# Reviewing a minibinder against a CheB-type methylesterase domain

The binder covers a surface with a hydrophobic center, loops with exposed backbone on one side, and a polar, partly charged helical rim on the other. This surface belongs to the CheB-type methylesterase domain of the Rhodospirillum centenum protein-glutamate methylesterase/protein-glutamine glutaminase of the group 2 operon.

Target sequence: PDGRPDVIAIGSSTGGPQALFEVLGHLRGATQPILITQHMPATFTTILADHITRQCGIQCAEAKDGEPIVGGRAYVAPGDFHFLVVNRNGVPTVQLTKDAPENFCRPAVDPMLRSIVRQWGRRVLSVILTGMGHDGQKGCESVVQAGGVVIGQDEATSVVWGMPGAVATAGLCSAILPLKEIG

Starting minibinder, 69 residues: MTREEKEREMERQLENLRSFLEEMKEQGDEESMRDVKERLIDYVRRHVPDLAPKYEEIIREIYEEIKNR

Predicted structure:
């Protein structure tokens, strides 16, 4: 069987903030870095990170370009940037770009997941929560192809079962769970 | 962005506003509720000015609804 993941990636959109607070509250104490793309404008991603820190007990901030990614922390993609992971001298490191939107979004989940798979291979846990559209599906294909795990939020607890529905329907999920059981 | 794309984006952000406000109301955090409302209004004015009067009104209505629960 697979070992524990080295990184946790979370993607969300419509209805995502409440879903994130629920999931991250259950991840207090996780040793892995947690990398988050929520489809939100720049002014809101700061508030999201601050609220996660206060409410969920996980040190969280917007990802800063060039900073190392370390365990025990959560990183939120800043609005209007793609959040990528690159390897700099053996250290997983944040790279923020203003490359074209993907799936009409910047940040988008797909480019974040592609970069995570390049860095961590099969030791990736991806969680796709409520949101409109299908962002994250292609990235989750890469996660599964590399041997990683995808968990999707179930329809009953999703505000919009678009993003998790896309990964579920594509057969990518190891589990499809009610929101309160994720984490 | 086309007008349709702007409206779709605004509908997404209105639902995200509602999500934030409901959580902050549950925790009694009125300062954060005002902050997130004002920031979304500022966003609309800067990035979707042609739709700003419509969406500012909707944002304030959502805020008042949740605040007064």
């Amino acid at each position: 069987p697979d070992g524990r993941p080295d990184v946790i990636a979370i993607g969300s959109s419509t209805g995502g903030p409440q879903a994130l607070f629920e999931v991250l509250g259950h991840l207090r104490g996780a040793t892995q870095p947690i990398l988050i793309t929520q489809h939100m404008p720049a002014t809101f991603t700061t508030i999201l990170a601050d609220h996660i820190t206060r409410q969920c007990g996980i040190q969280c901030a917007e990802a800063k370009d060039g900073e190392p990614i370390v365990g025990g922390r959560a990183y939120v993609a800043p609005g209007d940037f793609h959040f990528l992971v690159v390897n700099r001298n053996g250290v997983p490191t944040v790279q923020l770009t203003k490359d074209a939107p993907e799936n009409f979004c910047r940040p988008a989940v797909d480019p974040m997941l592609r970069s995570i798979v390049r860095q961590w291979g099969r030791r990736v846990l991806s969680v796709i929560l409520t949101g409109m559209g299908h962002d994250g599906q292609k990235g989750c294909e890469s996660v599964v192809q590399a041997g990683g795990v995808v968990i999707g939020q179930d329809e009953a607890t999703s505000v919009v079962w678009g993003m998790p529905g896309a990964v579920a329907t594509a057969g990518l999920c190891s589990a499809i769970l009610p929101l309160k059981e994720i984490g | 962005m086309t007008r349709e794309e702007k409206e779709r984006e605004m509908e997404r952000q209105l639902e995200n506003l509602r999500s934030f406000l409901e959580e902050m109301k549950e925790q009694g955090d009125e300062e954060s509720m005002r902050d997130v409302k004002e920031r979304l209004i500022d966003y609309v004015r800067r990035h979707v000015p042609d739709l700003a009067p419509k969406y500012e009104e909707i944002i304030r209505e959502i805020y008042e609804e949740i605040k007064n629960r």

On the target, P17, F21, M40, F44, I47 and L48 form the center. The target's loops contribute T14, G15 and the stretch from H39 to T43, and its rim carries D50, H51, R54 and Q55. The binder meets them with its first two helices and the connecting loop.

All structures and binding effects here come from computation, and none is measured. Each variant is compared with the parent sequence, meaning the best design up to that point. Target residues are labelled as such, and all others belong to the binder.

## E23->Y

E23, on helix 1, rests against target F21. Changing it to tyrosine brings a large predicted gain, and Y23 enters the parent sequence.

The ring touches target Q18 and Q55 as well as F21, and probably covers this aromatic and polar edge better than a carboxylate does. The whole binder also shifts, losing contacts with target T14 while D29 gains a hydrogen bond to target Q55, so the benefit may not be purely local.

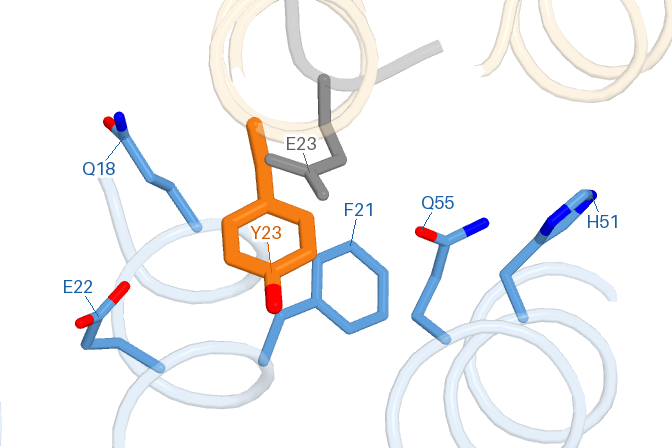
E23->Y near target Q18, F21 and Q55, with the old side chain in gray, the new one in orange and target residues in blue. In every panel, a dashed line is a polar contact in that particular model; the text follows the consensus of the predictions, so the two can differ.

## Q13->Y + N16->F

On helix 1, Q13 lies against target P41 and F44, and N16 against target M40. The variant comes out far behind in the prediction.

Y13 keeps the same partners and F16 adds target P41, but S19 loses its hold on target P17 and the Q18 backbone. Extra bulk may prop the helix away from the surface, though the two changes cannot be separated here.

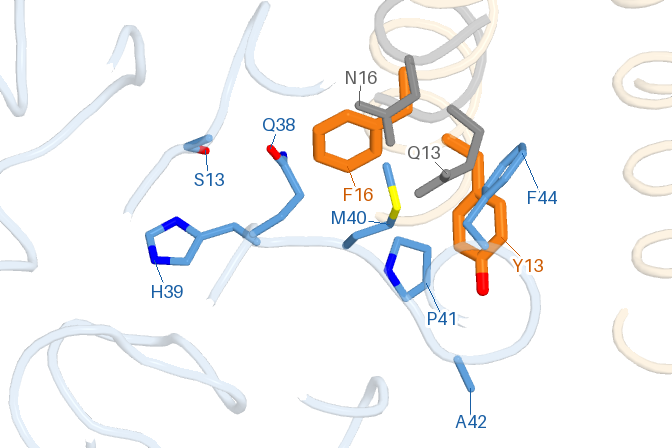
Q13->Y + N16->F beside target M40, P41 and F44.

## E9->A + S19->E

E9, early in helix 1, only grazes target P41. S19 sits against target G15 and P17 and hydrogen bonds to the target backbone at G15 and Q18. The result is a large predicted loss.

The binder can no longer be placed reliably, which leaves no contacts to explain the loss or assign it to either change.

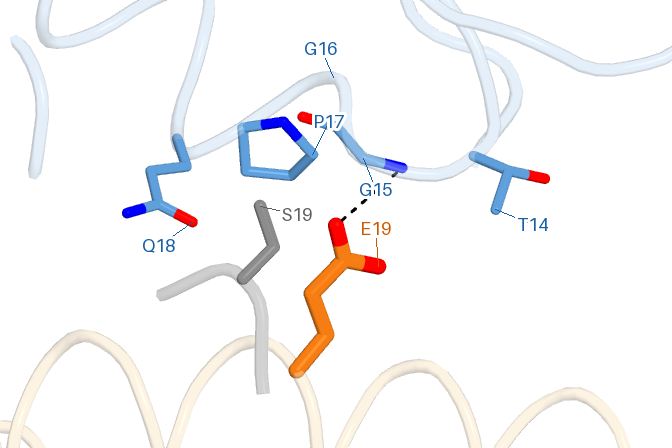
S19->E beside the target segment from T14 to Q18.

## F20->Y + S32->D + R39->E

F20, on helix 1, nestles among target P17, F21, M40, I47 and L48. On helix 2, S32 hydrogen bonds to target R54 and Q55, while R39 lies on target I47 and forms a salt bridge with target D50. This combination falls far behind in the prediction.

Its binding position is uncertain. A hydroxyl buried in the hydrophobic center and a carboxylate facing target D50 are both plausible costs.

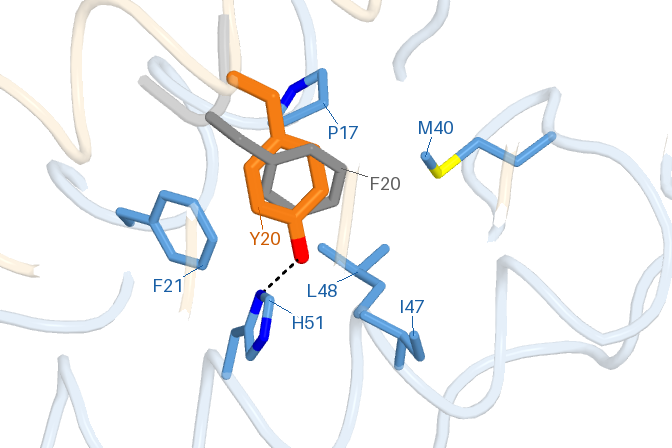
F20->Y among target P17, F21, M40, I47 and L48.

## R12->W + N16->V + S19->E

Along helix 1, R12 has no lasting partner, N16 touches target M40, and S19 bonds to the backbone of target G15 and Q18. The variant comes out ahead in the prediction, and all three changes are carried forward.

W12 covers target M40 and P41, V16 meets target P41 and F44, and E19 hydrogen bonds to the target G15 backbone. Nonpolar side chains on this nonpolar patch are a likely benefit, although no change is isolated. S19->E has now appeared in both a loss and a gain, a reminder that a failed combination does not condemn each member.

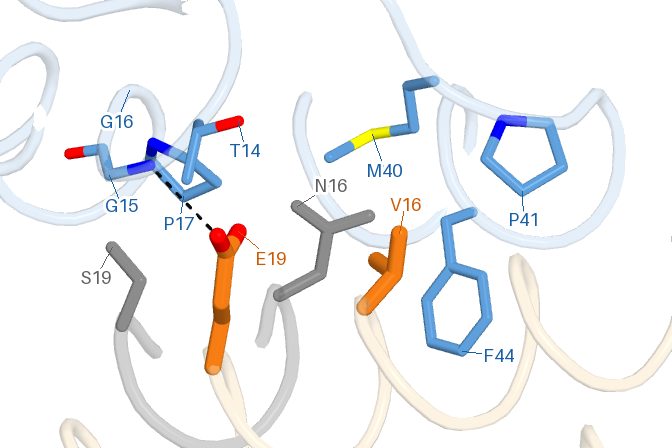
N16->V + S19->E with target G15, P17, M40, P41 and F44.

## Q13->L + M24->Q

Q13 touches target P41 and hydrogen bonds to target T43. M24, farther along helix 1, leans on target H51. Together the changes give a predicted loss.

L13 contacts target P41 and F44 without the hydrogen bond, and Q24 bonds to target H51. The cost may lie in the missing polar contact at 13, the reduced nonpolar packing at 24, or both.

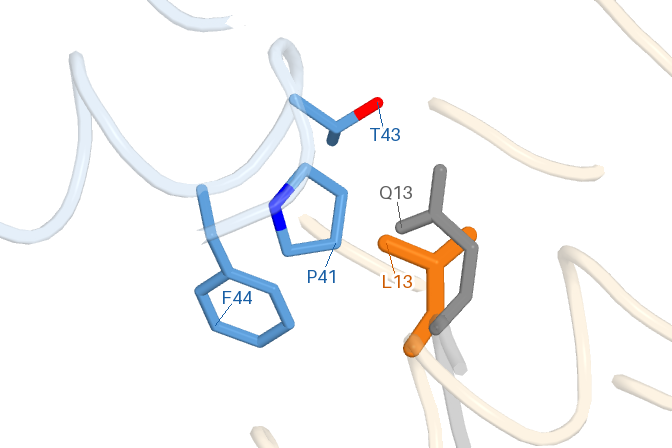
Q13->L next to target P41, T43 and F44.

## V16->W + F20->V + D29->Q

V16 contacts target P41 and F44, F20 fills the hydrophobic center, and D29, in the binder's loop, pairs with target R54. The predicted loss is large.

W16 spreads widely, reaching target S13, P17 and H39, but V20 touches only target F44. Q29 exchanges the salt bridge for a hydrogen bond to target H51. Broad contact at 16 apparently cannot make up for an underfilled center and a lost charge pair, and the tryptophan may itself crowd the loop.

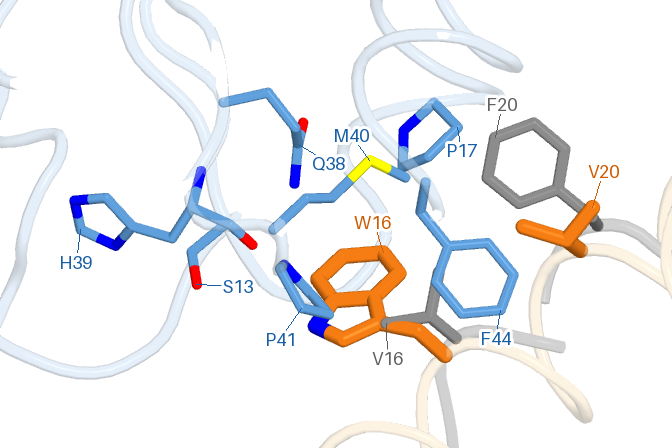
V16->W + F20->V facing target S13, P17, H39, M40, P41 and F44.

## Q13->Y + M24->H + R39->I

In the parent sequence, Q13 meets target P41 and T43, M24 meets target H51, and R39 spans target I47 and D50. The prediction puts this variant far behind.

Y13 contacts target P41 and F44 and bonds to the target A42 backbone, while H24 reaches target H51 and Q55. I39 stays on target I47 but cannot pair with target D50. That missing salt bridge is a reasonable suspect, as is the more polar residue at 24.

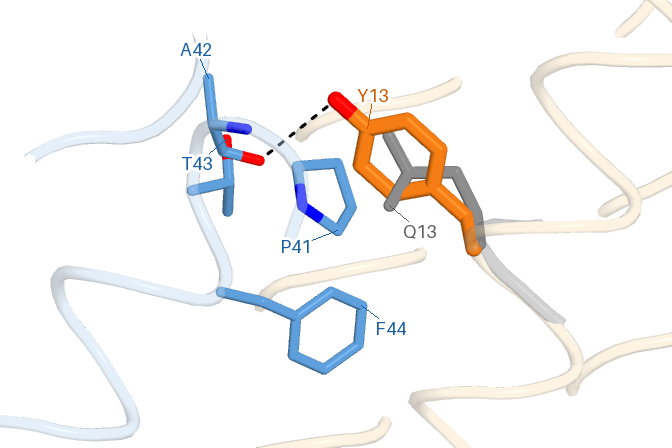
Q13->Y alongside target P41, A42, T43 and F44.

## F20->K + Q27->G

F20 is surrounded by target P17, M40, F44, I47 and L48, whereas Q27, at the end of helix 1, just brushes target Q55. A large predicted loss follows.

No dependable arrangement of the complex emerges. Lysine would bring a charge into the nonpolar center, which seems the likelier problem, though glycine could also loosen the helix.

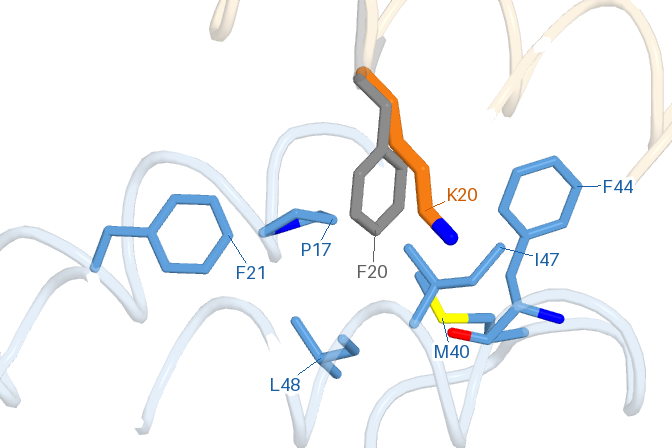
F20->K, with the variant overlaid on the parent's pose, among target P17, F21, M40, F44, I47 and L48.

## D29->R + R39->E

D29 forms a salt bridge with target R54, and R39 forms one with target D50. With both charges reversed, the variant comes out behind in the prediction.

R29 hydrogen bonds to target Q55 but sits near the positive target R54, and E39 makes only glancing contact with target T43. Both bridges are gone, suggesting that the original charges match the rim better.

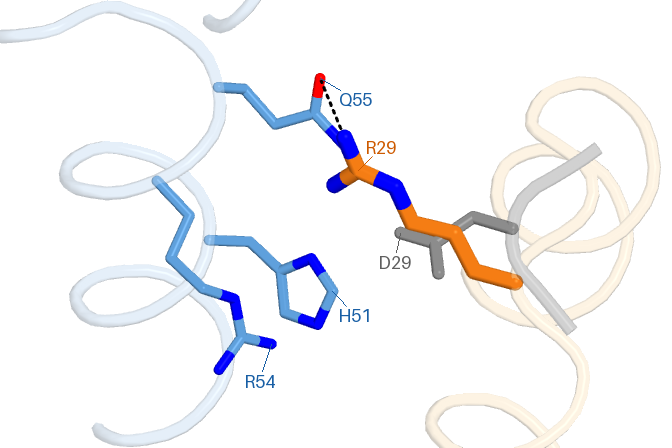
D29->R near target H51, R54 and Q55.

## Q13->Y + M24->F

Q13 contacts target P41 and T43, and the only partner of M24 is target H51. This pair yields a predicted gain and joins the parent sequence.

Y13 lies along the target from P41 to F44, bonding to the A42 backbone. F24 spans target F21, H51 and Q55. Nearby, F20 regains target F21, and D35 engages target H51 and R54. The rings probably extend the packing at both ends of the site. Since Y13 also appears in losing variants, its companions evidently matter.

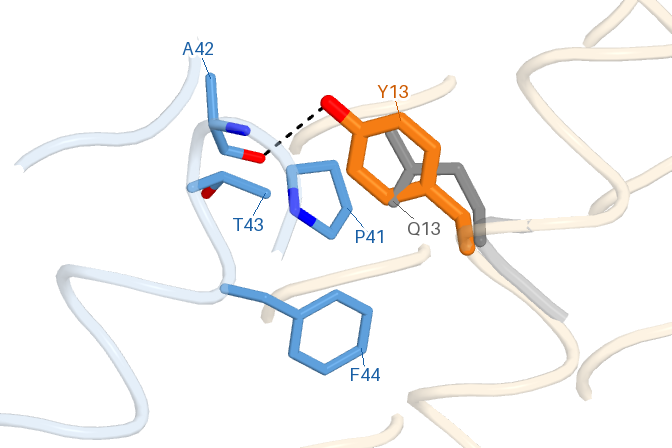
Q13->Y against the target stretch from P41 to F44.

## Y43->Q

The binder's Y43, on helix 2, rests on target T43. This single change leaves the design far behind in the prediction.

Q43 still touches that threonine and adds a hydrogen bond to it, but Y13 loses its own contact there. The ring at 43 may help seat Y13 against the loop, a role that one exposed hydrogen bond would not replace.

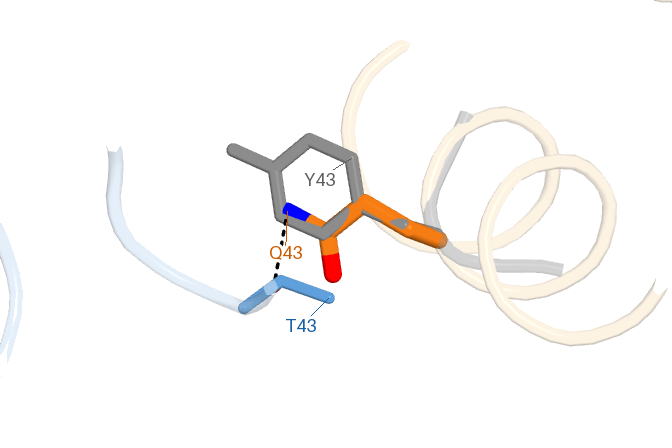
Y43->Q beside target T43.

## E19->A + L40->F

E19 hydrogen bonds to the target G15 backbone, and L40, on helix 2, touches target F44. The changes produce a large predicted loss.

A19 cannot make that bond and hardly reaches target Q18. F40 remains on target F44, while Y13 loses target A42 and T43. The grip on both target loops appears to suffer.

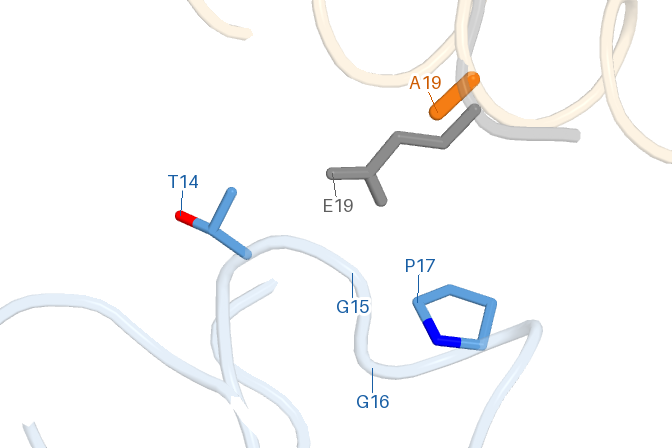
E19->A by target T14, G15, G16 and P17.

## E19->D + Y23->H + Y43->R

E19 bonds to target G15, Y23 covers target Q18 and F21, and Y43 sits on target T43. Here the variant finishes behind in the prediction.

D19 has no stable contact, probably because it is too short. H23 and R43 keep the old partners and add hydrogen bonds to target Q55 and T43, respectively. However, Y13 comes off target T43 and F20 off target F21, so the new bonds seem not to repay what is lost.

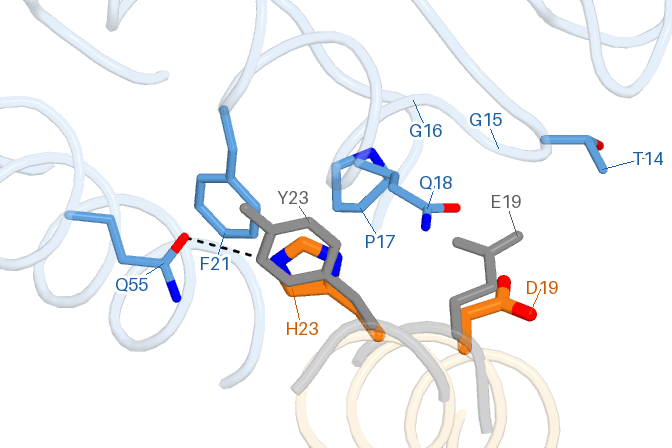
E19->D + Y23->H with target G15, Q18, F21 and Q55.

## L40->F

L40, which lies against target F44, now changes alone. The outcome is a predicted loss.

F40 gains no new partner, and Y13 again loses target A42 and T43, suggesting that the larger ring displaces it. The loss is smaller than with E19->A + L40->F, which implies that E19 makes its own contribution.

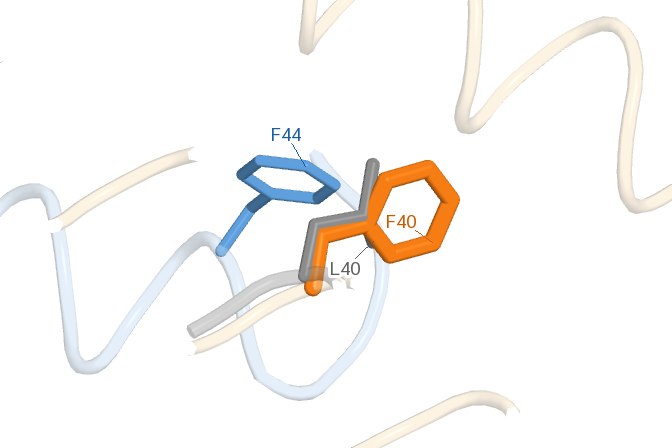
L40->F next to target F44.

## L17->W + Y23->F

L17, on helix 1, scarcely reaches target F44, while Y23 contacts target Q18 and F21. The variant lands far behind in the prediction.

W17 now presses on target F44, and F23 keeps both partners. Yet F24 loses target F21 and Q55, and D35 loses its bridge to target R54. The tryptophan may tilt the binder, though a role for the missing hydroxyl cannot be excluded.

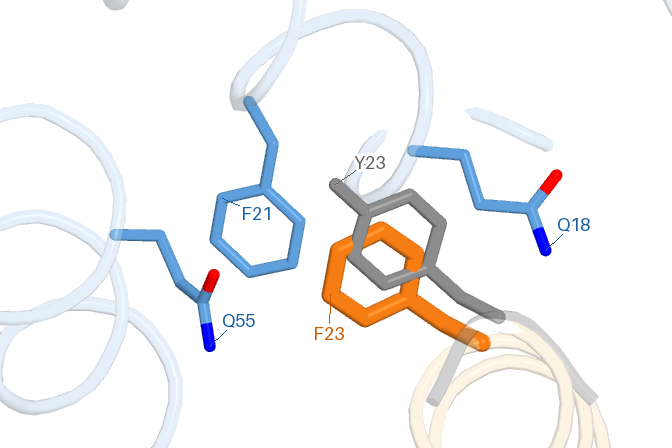
Y23->F beside target Q18, F21 and Q55.

## R39->V

R39 lies across target I47 and pairs with target D50, despite being close to the like charge of target R54. Valine in its place causes a large predicted loss.

V39 preserves the contact with target I47, and V36 joins it, but the salt bridge disappears and Y13 slips from target A42 and T43. Arginine likely suits this spot because it offers both a nonpolar stem and a charged tip, consistent with the losses in variants carrying E39 or I39.

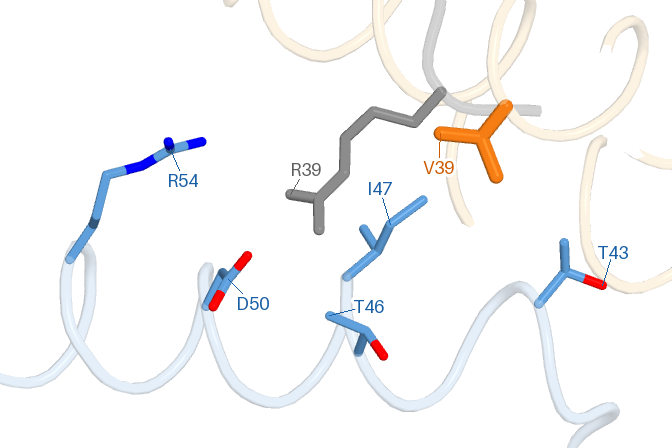
R39->V facing target I47, D50 and R54.

## F24->T

F24 bridges target F21, H51 and Q55. With threonine there, the design drops far behind in the prediction.

T24 makes only faint contact with target H51. F20 also loses target F21, and D35 parts from target H51 and R54. The large ring seems to support the junction between the center and the rim.

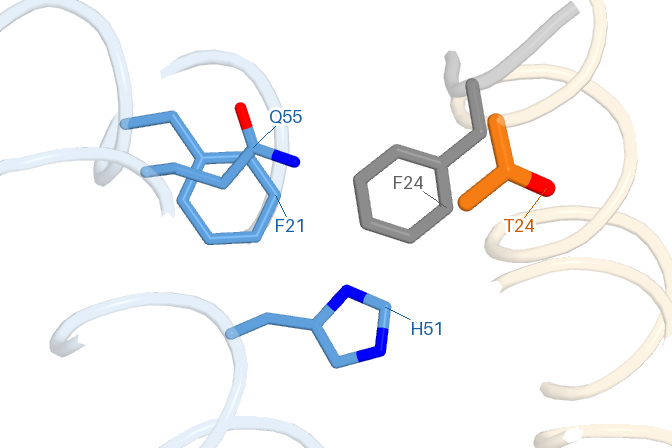
F24->T near target F21, H51 and Q55.

## R12->W + Q13->Y + N16->V + S19->E + E23->Y + M24->F

The best design carries these six changes, all on helix 1. It comes out far ahead of the start in the prediction, and its interface is modelled with confidence.

Final sequence: MTREEKEREMEWYLEVLREFLEYFKEQGDEESMRDVKERLIDYVRRHVPDLAPKYEEIIREIYEEIKNR

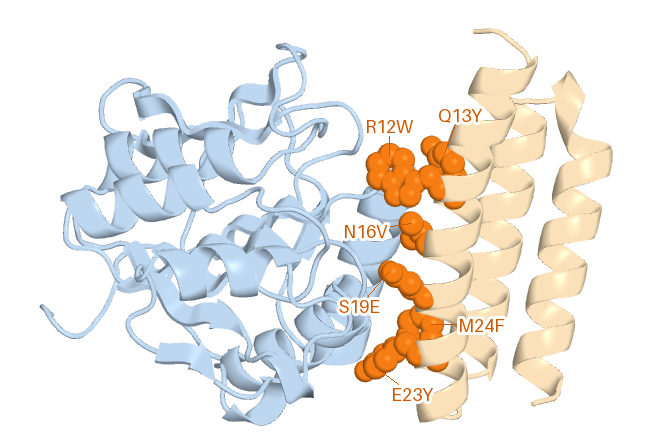
The final complex, with the target in pale blue, the binder in pale orange and side chains that differ from the start as orange spheres.

The predictions favor an aromatic face on helix 1. F20 occupies the center among target P17, F21, M40, F44 and L48, while Y23 and F24 extend the cover around target F21. Single changes support the rings at 23 and 24. The case for F20 rests on its contacts and on combined changes, in which tyrosine, valine and lysine each accompany a large predicted loss.

At the target loops, the favored set is W12, Y13 and a compact V16 around target P41, with E19 long enough to reach the target G15 backbone. These arrive in groups, so their individual worth is less certain. On helix 2, the predictions prefer arginine at 39 for target I47 and D50, leucine at 40 for target F44, and tyrosine at 43 for target T43. D29 and D35 supply acidic partners for the rim.

The changes to avoid, on these predictions, are polar or small residues at 20 and 24, reversed charges along the rim, removal of the ring at 43, and extra bulk at 40 and possibly at 16 and 17. Several losing variants add a local contact while disturbing others, so the favored side chains are those that fit their own site and leave their neighbors seated.